User: What is the target, and where does the binder sit?

Target sequence: MTKTKYNFTIATIESMTGGLLAARITQIPGASKYYKGGLITYQNEIKELFNIDTSKGVINKDVALQMAMVTKTKFKVDLAIAITGNAGPSALDNQKVGKVFIAFNKEVFEIDFEGTRDSIREQAVDFVLDKLNSWNI

Starting minibinder: GRKYNPERTERVFERLEELLEKKEPERAAEEIQELLEEWADAMGDPKSDPERIRVKETEKFRFGGRRGYVISFESPKQKASLLVDVPPQ

The predicted pose of the binder on its target:
């Protein structure tokens, strides 16, 4: 039990997961108390609307950080969560299938997931939810 | 929480920022190593081994008027990077 009430707000920005993270977060009753909303920046041109630099590809730590920073600033939240990666079925931006970068504000995790396109998308979302659950104790 | 200590991770970021305001990363490798090990411990990994973290890359970072460094490293449990802000003077 914490000594103070922990209260933080969340926004998301998704590429390969297509809104699945936001959907899973909002399934929880009461999510409106902390979840402000999200962006789906699926194609490079949409990322570029937010001044995210896609010139070196989008499956890398720098794009994940830019996605999180833009979202944190524009939504004015405590925590911005970004997912960019290759769900397959083919290699993309010189990254193998299953390579995913997930940012929580200034912290970026690089994970190699295995499986089908659907499974990789679900595993990326599960990684985020597991982290959030551990922070919310 | 019991496995994750956000207060400690925030403090690690503060110490990294202070360090890199004063030193280029190349001159602070040992201090960076120690702070990254503290970050990993704060993430709830009680089985820390100081010699298991390997810094892979430190890059200058500039986006939206911010500047700093992105420090990339790996440990037995994860590959991660931290953005460390170094505000202009």

Reply: The target is a CinA C-terminal domain-containing protein from Mycoplasmatota. The binder's third strand pairs with the target backbone from Lys106 to Glu110, while its sheet covers a target helix bearing Lys61, Leu65 and Met69. All structures and binding changes here are computed predictions, not measurements.

User: Does F63Y with S81R impair binding?

Reply: Yes, predicted binding is greatly impaired. Binder Phe63 originally rests against target Asn51, Gln66, Met69 and Val70, and binder Ser81 pairs with the backbone of target Val108. The mutant cannot be placed reliably, so the cause is unclear.

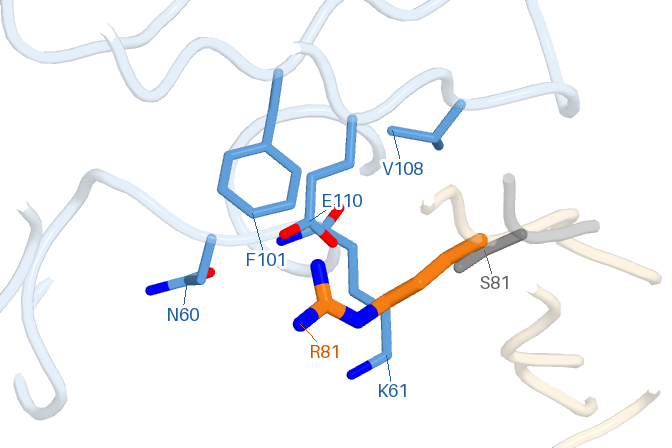
S81R overlaid on the earlier pose near target Lys61 and Val108, with the old side chain gray, the new orange and target residues blue. Throughout, dashed lines are the polar contacts of just the one model drawn; only those that persist from model to model count as bonds in the text.

User: Should the F63L, S72D mutant bind worse than the running best?

Reply: Yes, it is predicted to bind far worse. Binder Asp72 gains a salt bridge to target Lys61, but the pose moves and binder Leu63 misses target Asn51 and Val70. Leucine may be too small for that patch.

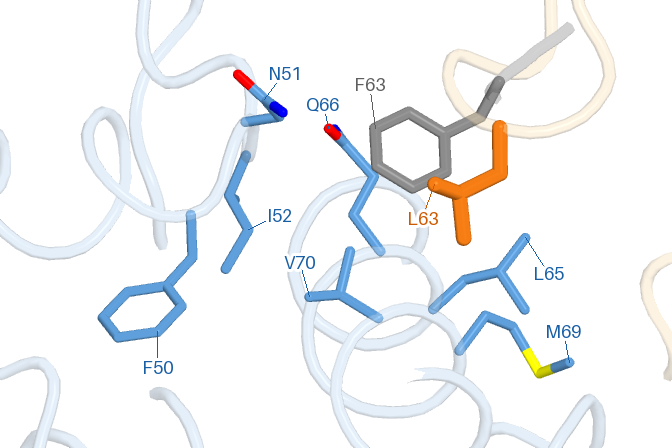
F63L beside target Asn51, Gln66, Met69 and Val70.

User: Would K79H with L82V outcompete the running best?

Reply: No, it is expected to lose badly. On the binder's third strand, His79 keeps only the backbone bond to target Glu110, and Val82 merely grazes target Glu107, where leucine sat snugly. Looser packing may explain why the binder shifts.

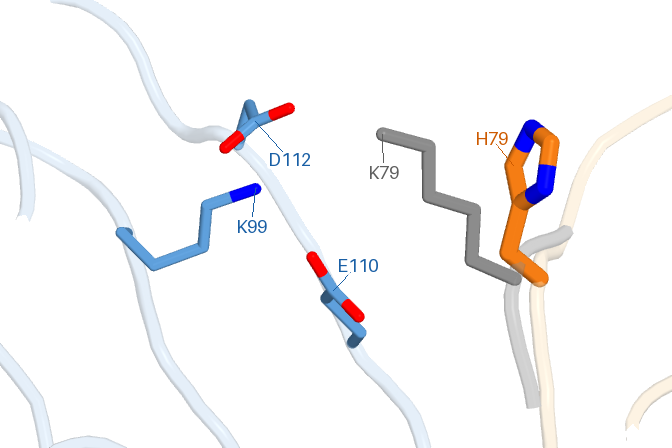
K79H near target Lys99 and Glu110.

User: Does M43S with L82A impair binding?

Reply: Yes, severely in the prediction, leaving no dependable pose. Binder Met43 has little target contact to lose, whereas binder Leu82 lies against target Glu107. Shortening both might remove support for the interface or the fold.

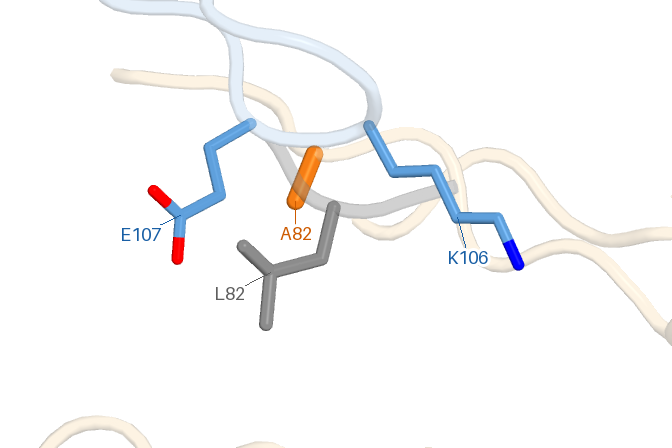
L82A overlaid on the earlier pose near target Lys106 and Glu107.

User: Should F61N with S72W bind worse?

Reply: Yes, modelled binding is far worse, and the placement is uncertain. Asparagine replaces the binder ring that touches target Met69, and tryptophan adds bulk near target Lys61. Either could be responsible.

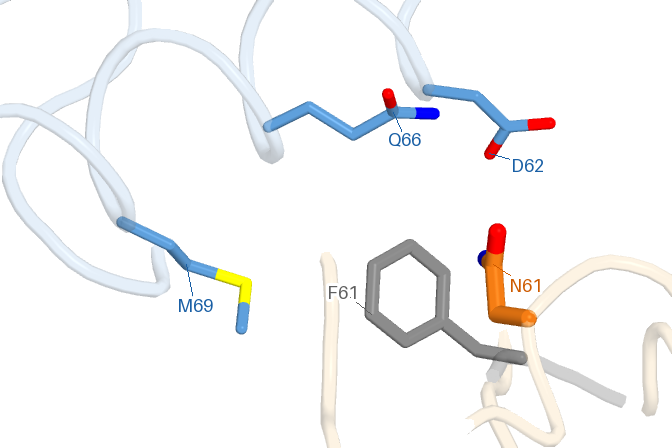
F61N overlaid on the earlier pose near target Asp62, Gln66 and Met69.

User: Would Y4F with L83D outcompete the running best?

Reply: No, it is predicted to fall far behind. Binder Leu83 touches target Leu65 and Met69 and bonds to the backbone of target Lys106. Aspartate loses the latter two partners and pairs with target Lys61 in a shifted pose, suggesting that charge suits this greasy spot poorly. Binder Phe4 keeps target Trp135 and adds target Phe8 and Leu79.

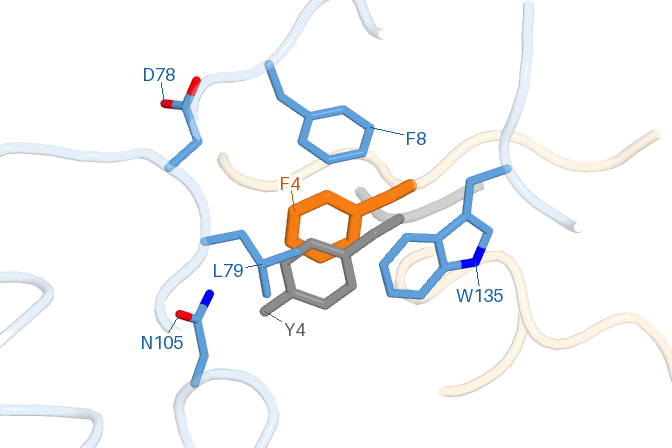
Y4F near target Phe8, Leu79 and Trp135, with the old binder overlaid on the new pose.

User: Does M43R with F63D impair binding?

Reply: Yes, computed binding drops sharply. Binder Arg43 forms a salt bridge with target Glu107, but binder Asp63 holds none of the ring's contacts. The binder moves, and its Glu57 and Glu59 release target Lys61.

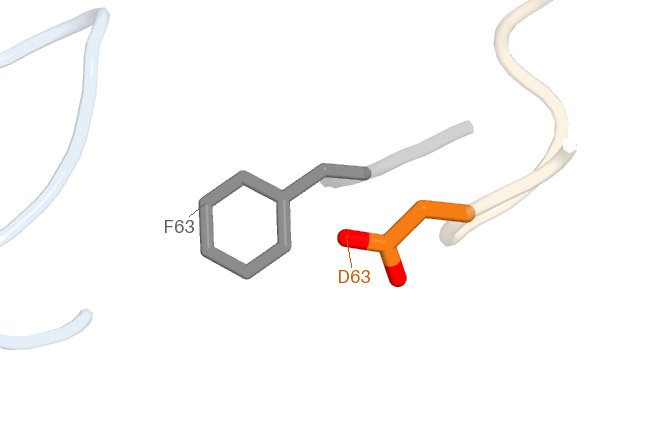
F63D with the old binder overlaid on the new pose and no target residue near enough to draw.

User: Should F63N with L83F bind worse?

Reply: Yes, it is expected to bind worse. Binder Asn63 trades the ring's packing for a hydrogen bond to target Asp62. Binder Phe83 retains the backbone bond, but target Met69 loses binder positions 61, 63 and 83, plausibly a costly loss of nonpolar cover.

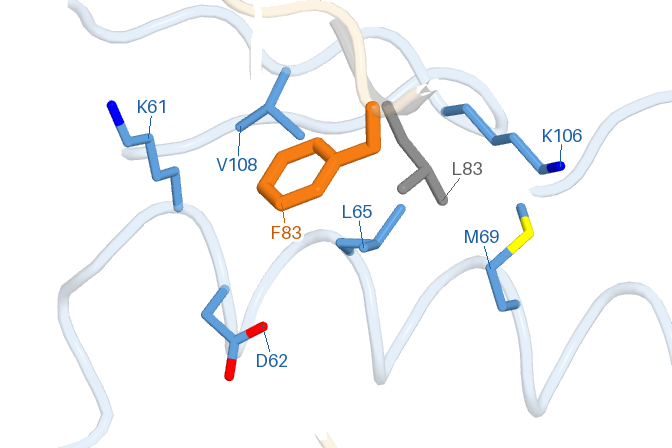
L83F among target Lys61, Leu65, Met69, Lys106 and Val108.

User: Would the E57H, R66E, Q78S, L83V mutant outcompete the running best?

Reply: No, it loses heavily in the prediction. The original residues bridge to target Lys61 and touch target Leu65, Met69 and Phe109. Without a trustworthy pose, the blame cannot be divided.

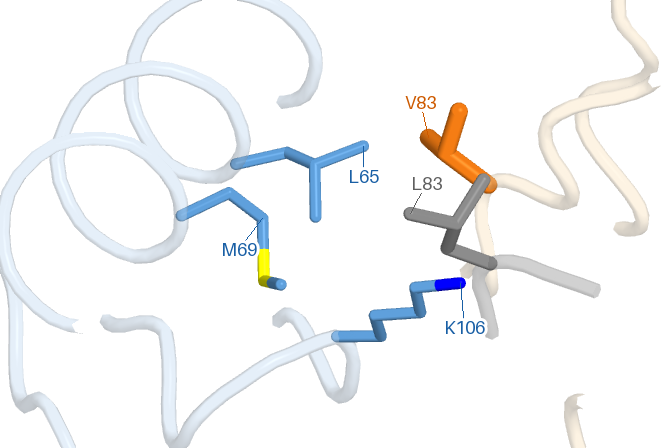
L83V near target Leu65, Met69 and Lys106.

User: Does combining F13I, F61L, F63L and L83F impair binding?

Reply: Yes, predicted binding is much weaker, so the start remains the running best. Binder Ile13 and Leu61 lose steady contact, while binder Leu63 and Phe83 both touch target Leu65 and leave target Met69 in an altered pose. All remain hydrophobic, so shape apparently matters too.

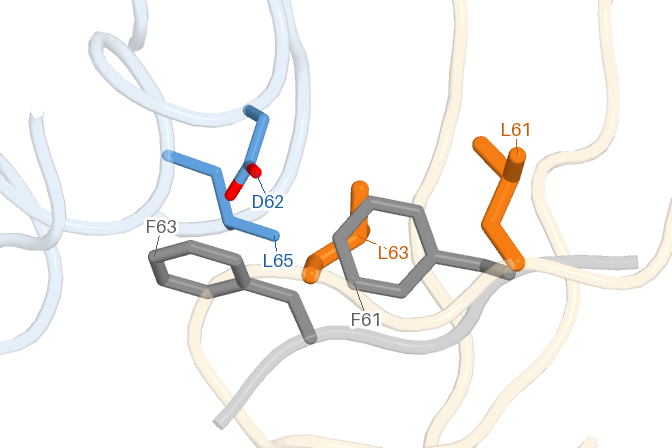
F63L and F61L near target Asp62 and Leu65, with the old binder overlaid on the new pose.

User: Should G64E with R66W bind worse?

Reply: No, it is predicted to bind better and becomes the running best. Binder Arg66 puts a positive charge near target Lys106; tryptophan lies against that lysine and keeps target Met69. Relieved repulsion may help, although binder Glu64 also arrives, brushing target Phe50 and Asn51.

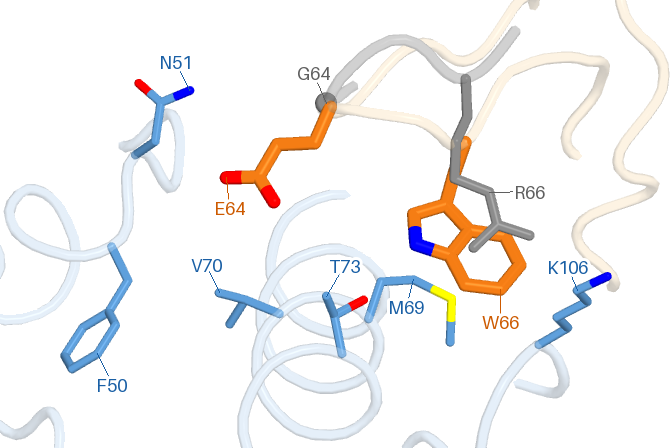
R66W and G64E near target Phe50, Asn51, Met69 and Lys106.

User: Would adding W39S, M43Y, E57Q and S81Y outcompete that design?

Reply: No, the mutant is expected to lose by a wide margin. Binder Ser39 gives up tryptophan's hold on target Glu107 and Phe109, and binder Gln57 loses the salt bridge to target Lys61. New hydrogen bonds from binder Tyr43 and Tyr81 to target Glu107 and Glu110, respectively, seem unable to compensate.

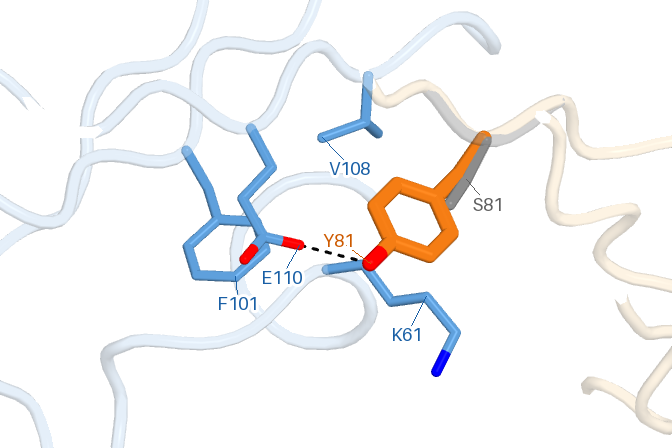
S81Y among target Lys61, Phe101, Val108 and Glu110.

User: Does L83H with D85E impair binding?

Reply: Yes, modelled binding suffers greatly. Binder His83 loses leucine's nonpolar contacts and backbone bond, meeting target Lys61 as the pose changes. Binder position 85 also loses its salt bridge to target Lys106.

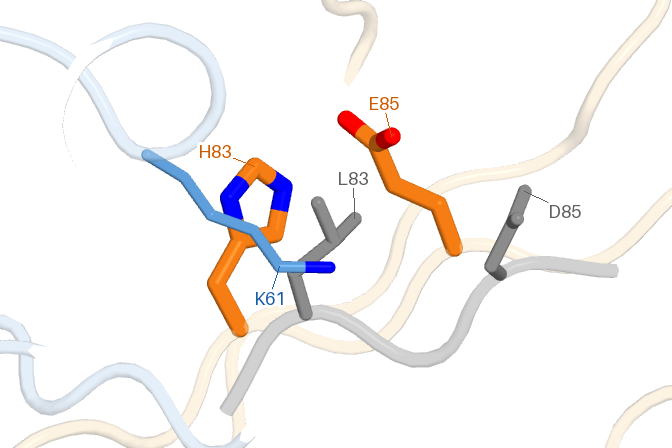
L83H and D85E near target Lys61, with the old binder overlaid on the new pose.

User: Should the E64G, W66K, A80G, D85E mutant bind worse?

Reply: No, predicted binding improves, making it the running best. Binder Glu85 keeps the salt bridge to target Lys106 and adds packing, perhaps through its extra length. Binder Lys66 retains only target Met69, while binder Gly64 and Gly80 make little or no contact. No substitution is isolated, but D85E is evidently tolerable here, which casts suspicion on histidine in the previous mutant.

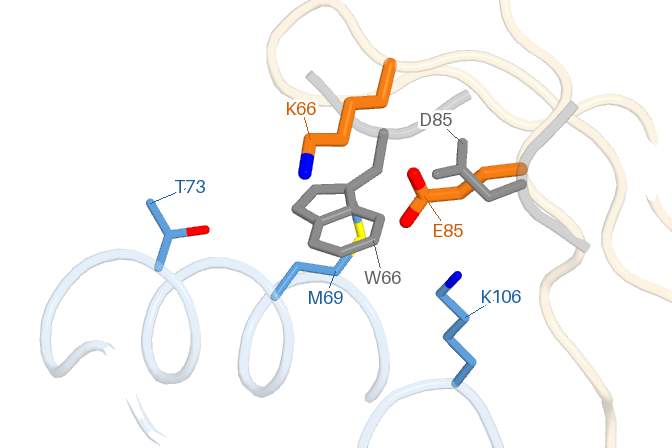
W66K and D85E near target Met69, Thr73 and Lys106.

User: Would S48L with G64E outcompete the running best?

Reply: Yes, it is predicted to, and both substitutions carry forward. Binder Glu64 hydrogen-bonds to target Asn51, and binder Leu48 skims target Phe109, where neither old loop residue makes lasting contact. Binder Gln78 also gains a bond to the backbone of target Glu110. Either substitution could be helping.

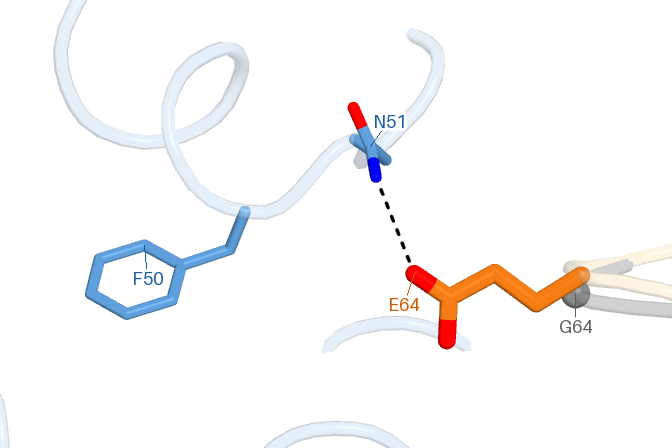
G64E beside target Phe50 and Asn51.

User: Does combining T9D, K79V, L82W and E85V impair binding?

Reply: Yes, computed binding is far poorer, with no credible placement. Binder Val85 cannot form a salt bridge with target Lys106, and binder Val79 shortens a side chain that touches target Glu110. Binder Asp9 and Trp82 might respectively repel and crowd target Glu107.

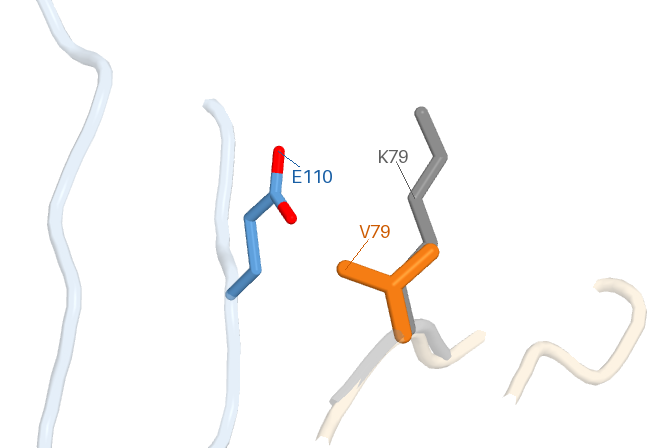
K79V overlaid on the earlier pose near target Glu110.

User: Which design is best overall?

Reply: The one carrying S48L, G64E, R66K, A80G and D85E relative to the start. It is predicted to bind far better than the start, with a confidently modelled interface.

Final sequence: GRKYNPERTERVFERLEELLEKKEPERAAEEIQELLEEWADAMGDPKLDPERIRVKETEKFRFEGKRGYVISFESPKQKGSLLVEVPPQ

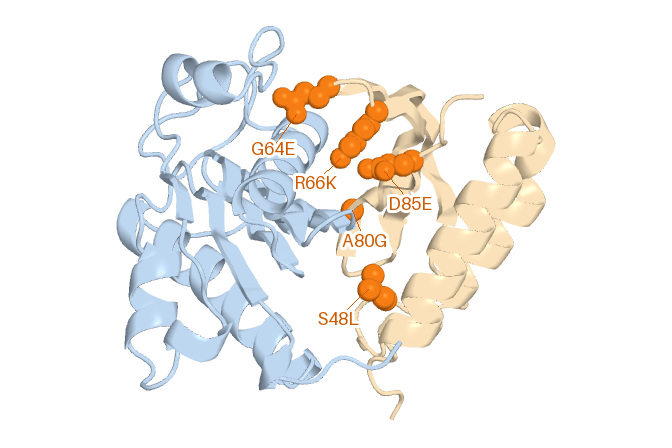
The final complex, with the target pale blue, the binder pale orange and side chains that differ from the start as orange spheres.

User: What does this target want from a binder?

Reply: The predictions favor backbone pairing from binder positions 79, 81 and 83 to target Glu110, Val108 and Lys106. Beside that, they favor binder Phe61, Phe63 and Leu83 over the nonpolar patch around target Met69, with binder Phe13, Trp39 and Leu82 against target Glu107.

Around the edge, they favor acidic binder residues: Glu57 and Glu59 for target Lys61, Glu17 and Glu85 for target Lys106, and possibly Glu64 for target Asn51. Binder position 66 accepts several long side chains.

Because substitutions always come in groups, these individual preferences are inferences. Still, the predictions argue against shrinking the binder's interface rings, making its nonpolar patch polar, or replacing its Phe63, Leu82 or Leu83, even when a new salt bridge forms.